An antibody Fv against a YCII-related domain-containing protein

The starting design was an antibody Fv modelled with its heavy-chain CDR-H3 loop lying across the β-strands of the target, a YCII-related domain-containing protein from Actinomycetota. Nothing was measured in the laboratory: every structure was predicted, and each effect was judged from the computed interface.

Target sequence: MRWSVGFVAEGDPATDAVVTMDEVVELADAVAPLNGIATGGNSTRYGAQIVVEAETREEAIARGRAQFDAAVVKAGLPGYPVVREEAISEFEDMMGEP

Starting design: VH: EVKLVESGGGLVQPGGSLKLSCAASGITFSKFHMSWVRQTPEKRLEWVAYINDDGSEKYYPDTVKGRFTISRDNAKNSLYLQMSSLRSEDTAMYYCARIRGFFDWYYFMDVWGAGTTVTVSS VL: DIQMTQSPSSLSASLGGKVTITCKASQDILAGLAWYQHKPGKGPRLLIQYVKKLRPDIPSRFTGSGSGRDYSFSISNLEPEDIAIYYCLQGSLPLTFGGGTQLEIK

Computed backbone of the complex, before any changes:
């Protein structure tokens, strides 16, 4: 079963470096092979949505998180804490429910 | 089946007021962000209001800010648009739309009503 | 605000043919782009989100592509039901639409 999984990482706006748009573009390039998109920038926030194969939501989040973390490293982004994670299955997406 | 039905459109004089309603069915309404979008006589689509799922955040473009108020009643599965100080430029078909936001970054509207017409004319 | 410049404003094509519509954003929108179809008497219909991801009930003859500021939408094997106005939308608040493209089938 396919899942779209999403993660948001956020630094402290008072003390952490702003993530530039160019850095988010690097994250977008890193997740493109995972059928992913990236967003954020010009702030202490960045995130990505990627596609994974899994049987359950919990498995999808776990597999997606590992791939997200690797993409963050590959993109050279600061490793800010993940503050939000979500998953939507292809069936939930088709039905229009979260 | 998800369904959105707008009502409350009509003919109104400039400077007048009108309240639009949108009845939602087939969804857990309180889980979704909502929007109003209008189509002008020139066939341009213009976003006019946003409200998040619990109603705590509302946003408007400058063209309607201060004149339009979006609200929701989650117990009644209903969305509202209160329009005041109406102008001829507000003449349009008004659509209620459900926002399919995966996270808060992109606000695509995946379900729309059929619209209700507002005409502002002397 | 992000401006979306859509072209052409109208076009006419033959059944079975292919058309392409473009949208250019005033700044990088990072795949935050959707395409809508609008027919008289109905609400707009979401066809494609995230540049190229088709909604489940949309035929594969609808395609999207692009990145950065430059995006394209194509319909191949045109059918009579494709007569409509098509719009791009960038998905960040404040939401902004392209000016629309009226498609006619001759």
């Amino acid at each position: 079963m396919r899942w779209s999984v999403g993660f948001v990482a956020e630094g402290d706006p008072a003390t952490d470096a702003v993530v530039t748009m160019d850095e988010v573009v690097e994250l977008a390039d890193a997740v493109a092979p995972l059928n992913g998109i990236a967003t954020g920038g010009n702030s202490t926030r960045y995130g990505a949505q990627i596609v994974v194969e899994a049987e359950t939501r919990e498995e999808a989040i776990a597999r997606g998180r590992a791939q997200f973390d690797a993409a963050v490293v590959k993109a050279g982004l600061p490793g800010y804490p993940v503050v939000r994670e979500e998953a939507i299955s292809e069936f939930e997406d088709m039905m229009g429910e979260p | 089946e998800v369904k959105l039905v707008e009502s409350g459109g009509g003919l109104v004089q400039p400077g007048g007021s009108l309240k639009l309603s949108c009845a939602a069915s087939g969804i857990t309404f309180s889980k979704f962000h909502m929007s109003w979008v209008r189509q002008t006589p020139e066939k341009r689509l213009e976003w006019v209001a946003y409200i998040n799922d619990d109603g705590s955040e509302k946003y408007y473009p400058d063209t309607v800010k201060g004149r339009f108020t979006i609200s929701r009643d989650n117990a009644k599965n209903s969305l509202y648009l209160q329009m005041s100080s109406l102008r001829s430029e507000d003449t349009a078909m008004y659509y209620c739309a459900r926002i399919r936001g995966f996270f808060d970054w992109y606000y695509f509207m995946d379900v729309w009503g059929a619209g209700t017409t507002v005409t502002v004319s002397s | 605000d992000i401006q979306m410049t859509q072209s052409p404003s109208s076009l006419s094509a033959s059944l079975g043919g292919k058309v392409t519509i473009t949208c250019k954003a005033s700044q990088d929108i990072l795949a935050g782009l959707a395409w809508y179809q609008h027919k008289p008497g109905k609400g707009p219909r979401l066809l494609i989100q995230y540049v190229k991801k088709l909604r489940p009930d949309i035929p594969s003859r609808f395609t999207g592509s692009g990145s950065g500021r430059d995006y394209s939408f194509s319909i191949s094997n045109l059918e009579p039901e494709d007569i409509a106005i098509y719009y791009c939308l960038q998905g960040s608040l404040p939401l902004t639409f392209g000016g629309g493209t009226q498609l006619e089938i001759k």

Residues are numbered sequentially along each chain, not by an antibody numbering scheme. In CDR-H3, heavy-chain F102, F103 and W105 covered a strand surface that included target G6, V8, T39 and Q49. Beside them, heavy-chain Y106 hydrogen-bonded to target T39, and heavy-chain D104 formed a salt bridge with target R84. Heavy-chain K31, F32 and R100 met the target's C-terminal tail, while the light chain reached target M21, V24, I37, D93 and M94. Each variant was built on and compared with the reference, meaning the best design up to that point.

Variant 1. Heavy-chain F32K/Y106G replaced two aromatic residues: F32 had rested against target E97 and P98, and Y106 had both contacted and hydrogen-bonded to target T39. Predicted affinity fell. The model could not place the variant with confidence, so its contacts are unknown. Glycine leaves no side chain to meet T39 and lysine lacks a flat face for proline, so either swap may have been responsible.

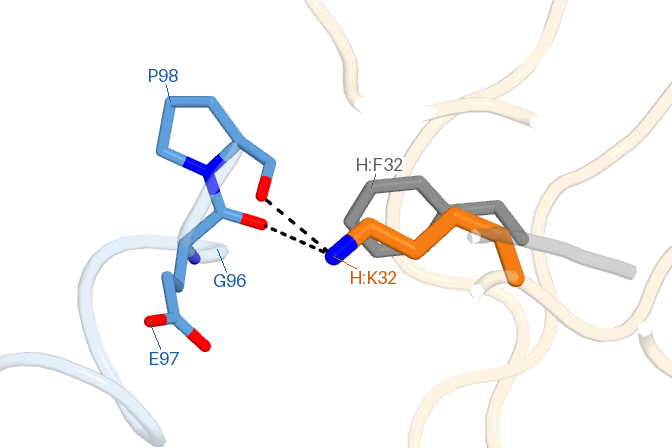
Heavy-chain F32K near target G96, E97 and P98, with the old side chain in gray, the new one in orange and target residues in blue. The close-ups each come from a single predicted structure, whose polar contacts are dashed; the text goes by what most predictions agree on, which may be fewer bonds.

Variant 2. Heavy-chain F102W/D104E was combined with light-chain D28S. F102 had covered target V5, G6, Q49, E86 and I88, D104 had paired with target R84, and D28 had only grazed target V25. Predicted affinity was essentially unchanged. The tryptophan occupied much the same patch, the glutamate kept the salt bridge and the serine brushed target M21, although heavy-chain Y106 lost its hydrogen bond to target T39. Preserving aromatic character and charge probably made the set tolerable, but it was not kept.

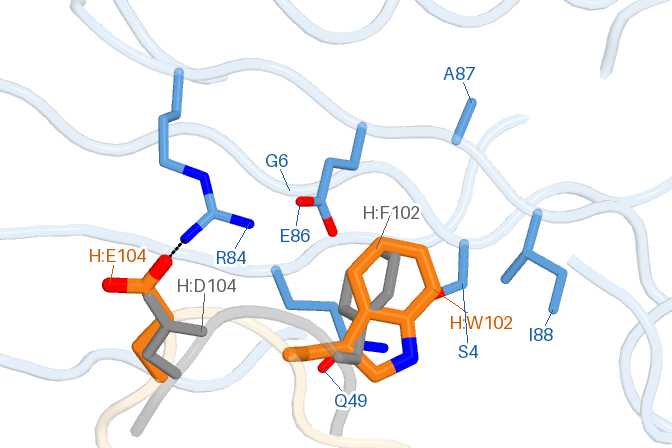
Heavy-chain F102W/D104E with target S4, G6, Q49, R84, E86, A87 and I88.

Variant 3. Light-chain Y50W enlarged a CDR-L2 ring that lay against target I37. The swap was expected to reduce affinity. No reliable pose emerged to explain why, though the broader indole may have been hard to fit beside the branched isoleucine.

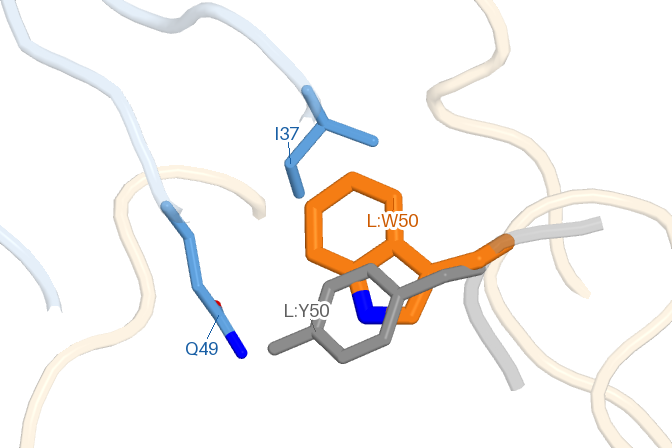
Light-chain Y50W beside target I37 and Q49.

Variant 4. Heavy-chain W105F put a smaller ring at a CDR-H3 position that had contacted target V8, T39, Y46 and G47. The modelled interface improved, and this variant became the reference. The phenylalanine lay against target F7, V8, T39, A48 and Q49, and its backbone hydrogen-bonded to T39. Neighbouring heavy-chain Y106 also gained a hydrogen bond to the backbone of target A38. A compact hydrophobic ring plausibly let the loop settle more closely on the strands.

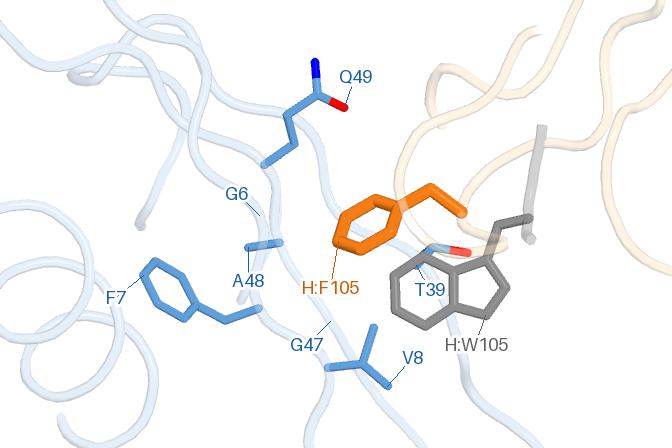
Heavy-chain W105F among target G6, F7, V8, T39, G47, A48 and Q49.

Variant 5. Heavy-chain K31R exchanged one basic residue for another in CDR-H1, where the lysine made no persistent target contact in the current reference. The result was a large predicted loss. The binding mode became uncertain, leaving no contacts to account for such a response to a conservative swap.

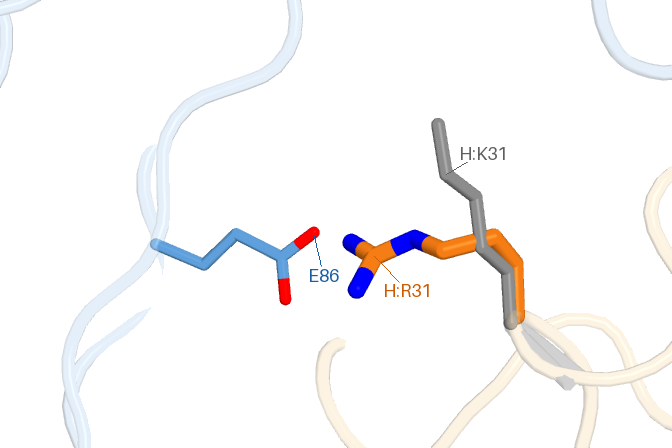
Heavy-chain K31R near target E86, with the variant superimposed on the earlier design's pose.

Variant 6. Light-chain D28L/G91A altered an aspartate that skimmed target M21 and V25 and a CDR-L3 glycine with no lasting target contact. Predicted affinity rose sharply, and both swaps entered the reference. L28 now nestled against target M21, and light-chain L30 recovered a contact with target T39, while A91 stayed clear of the target. Leucine should suit this nonpolar helix face better than a carboxylate, which is costly to strip of water. Alanine may also have steadied its loop, however, and the two contributions were not separated.

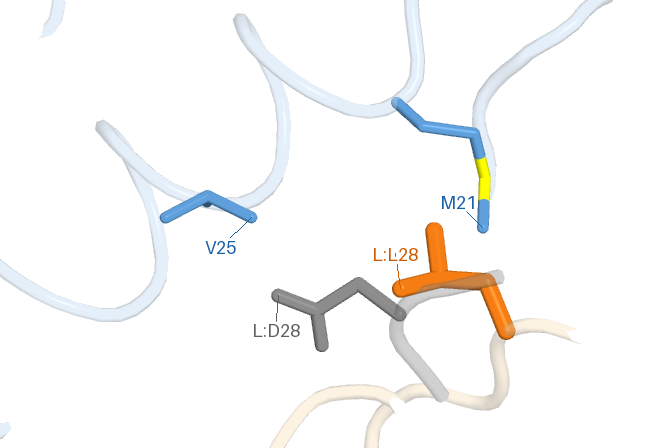
Light-chain D28L next to target M21 and V25.

Variant 7. Light-chain R55T removed the arginine that formed a salt bridge with target D93. The modelled interface deteriorated. Threonine made no stable contact with the target, probably because it has neither the reach nor the positive charge to engage that aspartate.

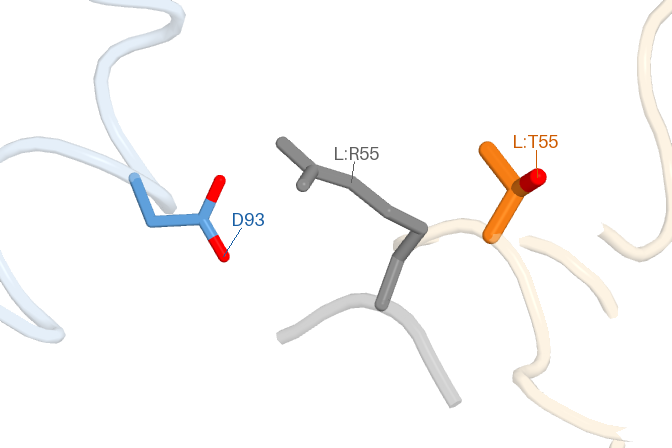
Light-chain R55T and target D93.

Variant 8. Heavy-chain R100H/F105T changed two CDR-H3 residues. R100 had hydrogen-bonded to the backbone of target G96 and E97, and F105 by now sat against target V8, T39, G40 and R45. Predicted affinity fell steeply. H100 bonded to target D93 instead of the tail backbone, while T105 retained T39 and hydrogen-bonded to target Q49. Heavy-chain F102 lost contact with target T39 and A48, and heavy-chain D104 lost its salt bridge, which in this reference was with target R45. The new polar contacts apparently could not replace the reach of arginine and the surface of phenylalanine.

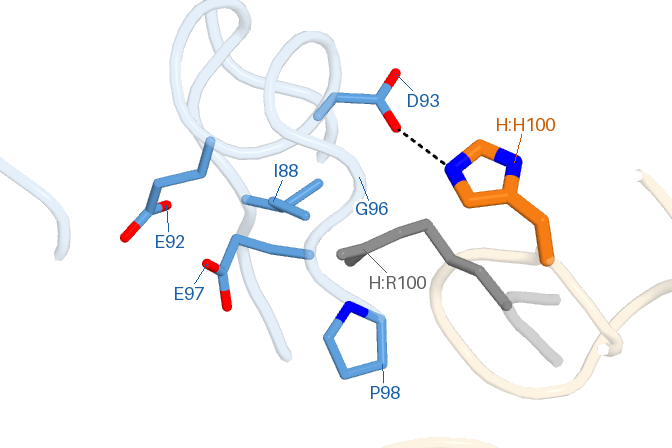
Heavy-chain R100H with target I88, E92, D93, G96, E97 and P98.

Variant 9. Heavy-chain F102H/F105Y came together with light-chain R55H. F102 had spanned target G6, V8, T39, G47, A48 and Q49, F105 had covered target V8, T39, G40 and R45, and R55 had paired with target D93. The combination was expected to reduce affinity greatly. H102 made only glancing contacts, Y105 kept just T39 and G40, and H55 did not engage the target. The salt bridge of heavy-chain D104 and the Y106 hydrogen bond to target T39 also disappeared. More polar rings may fit the strand surface poorly, although losing R55 had been costly by itself.

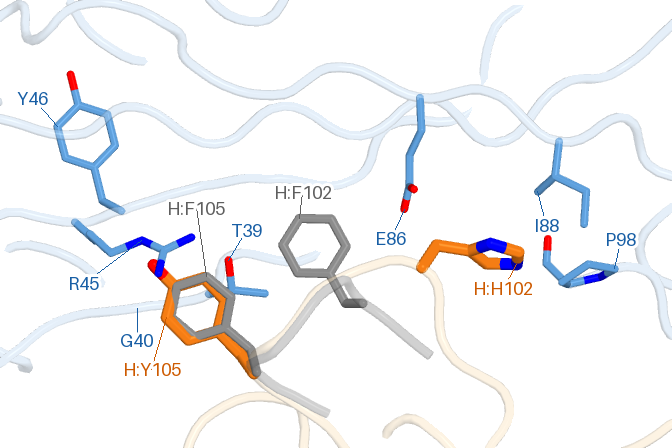
Heavy-chain F102H/F105Y with target T39, G40, R45, Y46, E86, I88 and P98.

Variant 10. Heavy-chain F32Y was joined by light-chain L30I/Y50T. F32 had touched target E97 and P98, L30 had lain on target M21, V24 and T39, and Y50 had met target I37 and Q49. The modelled interface deteriorated markedly. Y32 traded its packing for a hydrogen bond to the backbone of target G96, I30 exchanged T39 for target V25 and A38, and T50 kept only I37. Heavy-chain F102 also parted from target A48. Reduced aromatic packing is a possible cause, but no single swap could be blamed.

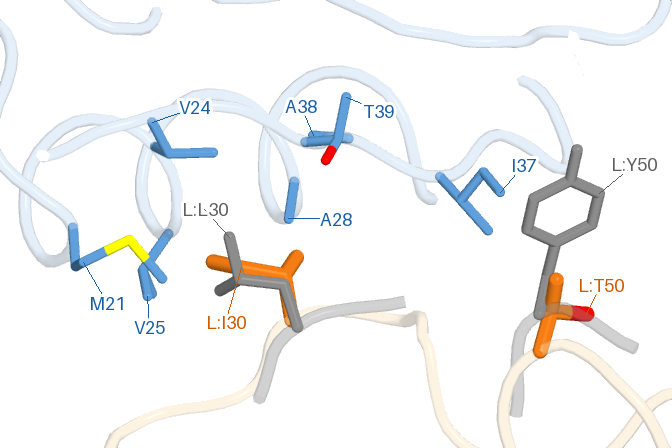
Light-chain L30I/Y50T with target M21, V24, V25, A28, I37, A38 and T39.

Variant 11. Heavy-chain K31R/I99L was paired with light-chain P56H. In this reference K31 touched target P98, I99 had no regular target contact, and P56 leaned on target M94. A large predicted gain followed, and all three swaps were carried forward. R31 kept P98 and added a salt bridge to target E97, H56 remained on M94, and L99 still made no steady contact. Heavy-chain R100 gave up its hydrogen bond to target G96. The new salt bridge was the most visible difference, but K31R alone had fared badly in an earlier background, and this variant could not apportion the credit.

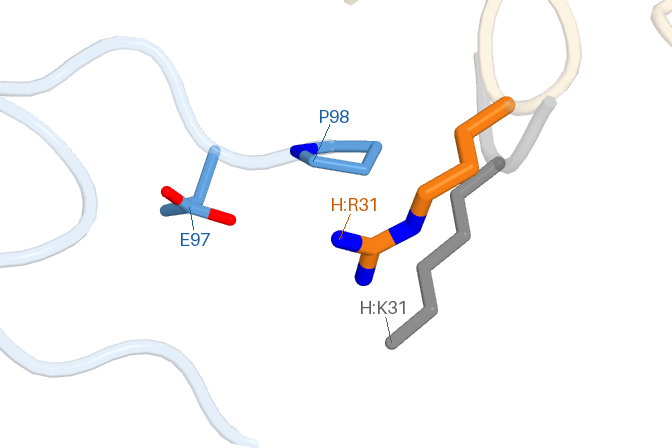
Heavy-chain K31R beside target E97 and P98.

Variant 12. Heavy-chain Y106M and light-chain A31F acted on the same stretch of target strand. Y106 had hydrogen-bonded to target T39 and the A38 backbone, and A31 had abutted target I37. Predicted affinity dropped. F31 spread over target A28, I37 and A38, but M106 only skirted the strand. Heavy-chain R31 lost its salt bridge, and light-chain L30 left target T39. The added nonpolar contact probably failed to offset the lost hydrogen bonds, or the larger ring displaced its neighbours.

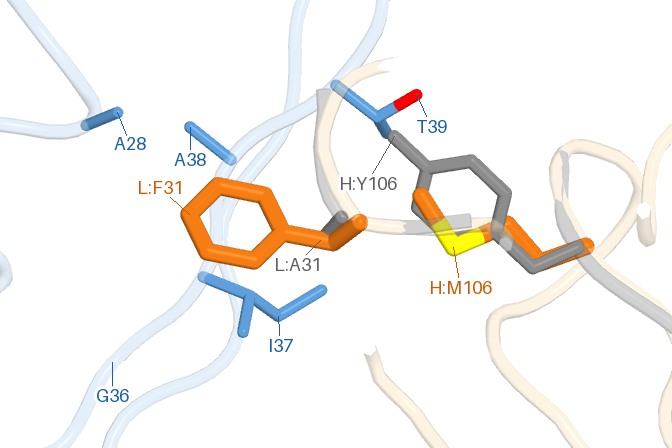
Light-chain A31F and heavy-chain Y106M with target A28, G36, I37, A38 and T39.

Variant 13. Heavy-chain D104I and light-chain L30N replaced, respectively, the partner of target R45 and a leucine resting on target M21, V24 and T39. The predicted loss was severe, and no dependable pose was found. Each swap was a plausible mismatch: isoleucine cannot pair with arginine, and asparagine offers a polar amide to a largely nonpolar patch.

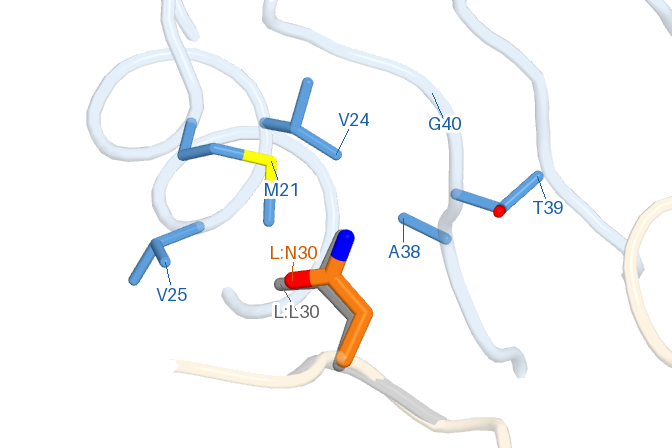
Light-chain L30N with target M21, V24, V25, A38, T39 and G40, the variant being superimposed on the earlier design's pose.

Variant 14. Heavy-chain G101A/F102Y accompanied light-chain Y50N. G101 had lightly touched target E86, F102 had covered target G6, T39, A48 and Q49, and Y50 had lain against target I37. Predicted affinity fell substantially. A101 had no steady contact, Y102 retained only Q49, and N50 scarcely reached I37. Heavy-chain Y106 lost its hydrogen bond to target T39, although salt bridges appeared from heavy-chain D104 to target R84 and from light-chain K53 to target D93. The added methyl or hydroxyl may have unseated CDR-H3, and the missing light-chain ring may have contributed.

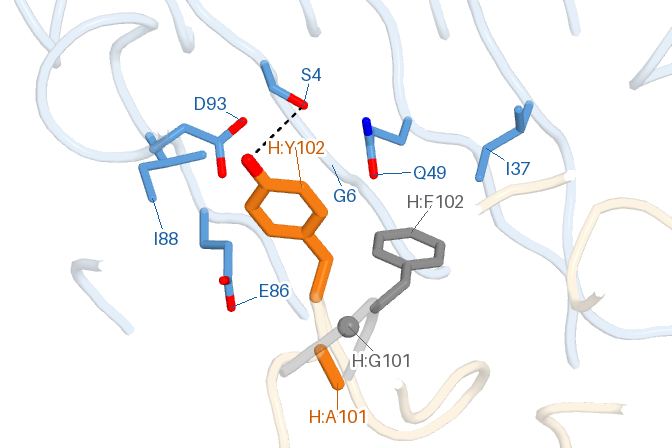
Heavy-chain G101A/F102Y with target S4, G6, I37, Q49, E86, I88 and D93.

Variant 15. Heavy-chain R31F/F102I replaced the arginine that engaged target E97 and P98 and the ring that covered target G6, T39, A48 and Q49. These swaps were expected to reduce affinity considerably. The binder shifted on the target: F31 kept P98 without a salt bridge, and I102 moved to target I88, G96, E97 and P98. Heavy-chain F32 and R100 lost contacts with the tail. The shift suggests that a flat ring at position 102 helped locate the loop in a way that a branched aliphatic group could not.

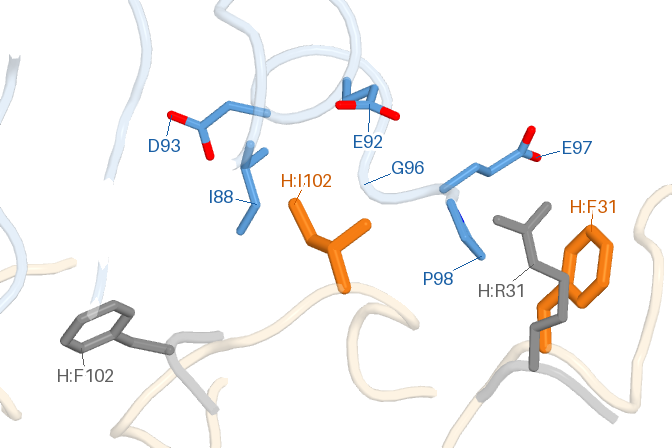
Heavy-chain R31F/F102I with target I88, E92, D93, G96, E97 and P98, the old binder being superimposed on the new pose.

Variant 16. Heavy-chain F105N/Y106W and light-chain L30T changed three residues that converged on target T39. F105 had also touched target V8, G40 and R45, Y106 had hydrogen-bonded to target A38 and T39, and L30 had reached target M21 and V24. The modelled interface deteriorated badly. N105 hydrogen-bonded to T39 and T30 to the A38 backbone, but their former packing was gone, and W106 touched the strand without the tyrosine's hydrogen bonds. The additional salt bridges seen in variant 14 returned. Again, new polar interactions seemed a poor exchange for hydrophobic cover.

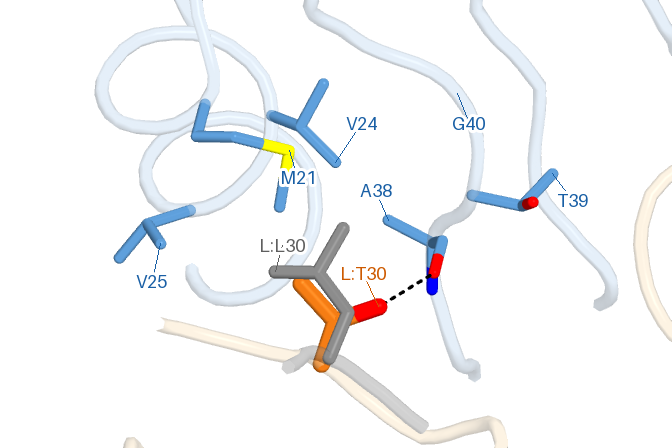
Light-chain L30T with target M21, V24, V25, A38, T39 and G40.

Variant 17. Light-chain H56P restored the original proline where histidine lay against target M94. Predicted affinity declined. Proline still contacted M94, and light-chain R55 even regained its salt bridge to target D93, so the contacts did not explain the result. Histidine may present a better face to methionine or leave the backbone freer. Either way, this lone reversion indicated that P56H had contributed to the predicted gain in variant 11.

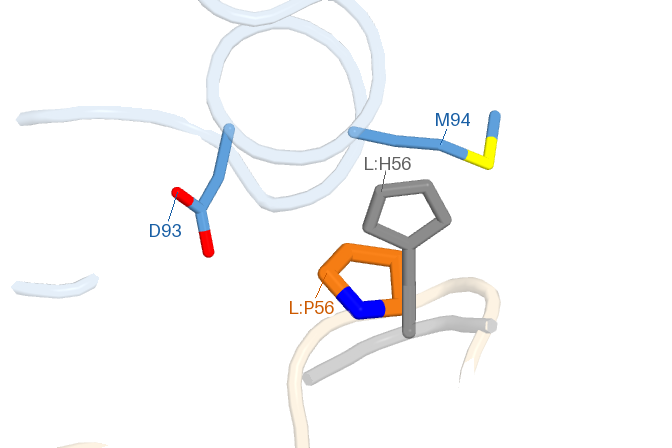
Light-chain H56P beside target D93 and M94.

Variant 18. Heavy-chain R31K returned lysine to the position where arginine paired with target E97 and touched P98. There was no appreciable change in predicted affinity, and the reference kept its arginine. Lysine held the P98 contact without the salt bridge. That bridge therefore seemed to add little, perhaps because an exposed ion pair on a terminal tail competes with water.

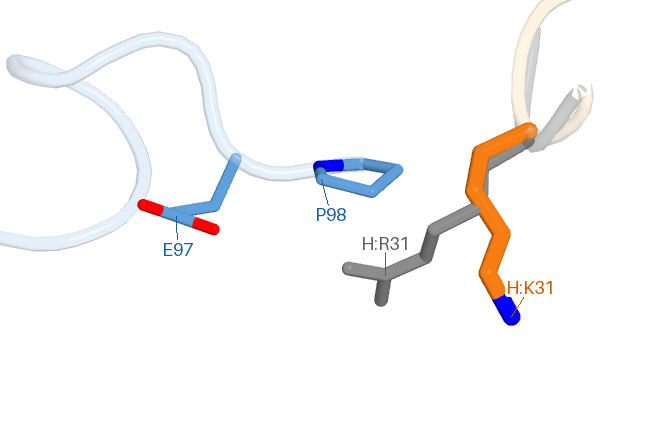
Heavy-chain R31K with target E97 and P98.

The best design overall was variant 11, which carried heavy-chain K31R/I99L/W105F and light-chain D28L/P56H/G91A. Its interface was modelled with confidence, and its predicted affinity was far above that of the starting design.

Final design: VH: EVKLVESGGGLVQPGGSLKLSCAASGITFSRFHMSWVRQTPEKRLEWVAYINDDGSEKYYPDTVKGRFTISRDNAKNSLYLQMSSLRSEDTAMYYCARLRGFFDFYYFMDVWGAGTTVTVSS VL: DIQMTQSPSSLSASLGGKVTITCKASQLILAGLAWYQHKPGKGPRLLIQYVKKLRHDIPSRFTGSGSGRDYSFSISNLEPEDIAIYYCLQASLPLTFGGGTQLEIK

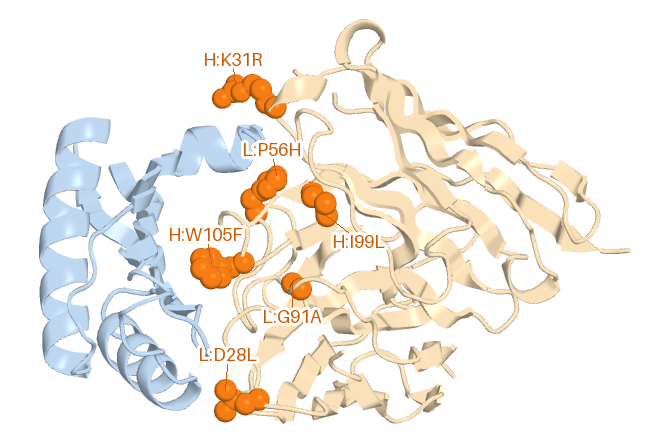
The whole final complex, with the target in pale blue, the binder in pale orange and side chains that differ from the start as orange spheres.

For this target, the predictions favored an aromatic CDR-H3 spread over the strands around target G6, V8, T39 and Q49. Phenylalanine was preferred to tryptophan at heavy-chain 105, and suited position 102, where tryptophan was tolerated in one combination. Heavy-chain F103, never varied, covered target V8 and R84 to E86. Around this core, the best models had heavy-chain Y106 hydrogen-bonding to target A38 and T39, an acid at heavy-chain 104 facing target R45, and heavy-chain F32 and R100 engaging the tail. In the light chain they favored leucines at 28 and 30 against the target M21 helix, tyrosine at 50 against target I37, and histidine at 56 against target M94. Arginine was preferred to threonine at light-chain 55 near target D93, although that salt bridge did not persist in the final model. Heavy-chain 31 accepted either lysine or arginine in the final background.

The predictions disfavored small or polar replacements for the central phenylalanines or light-chain L30, loss of heavy-chain Y106, and tryptophan at light-chain 50. Most of these swaps were tested in combination, so the pattern is firmer than any individual assignment: extra hydrogen bonds and salt bridges did not make up for lost hydrophobic fit in the modelled interface.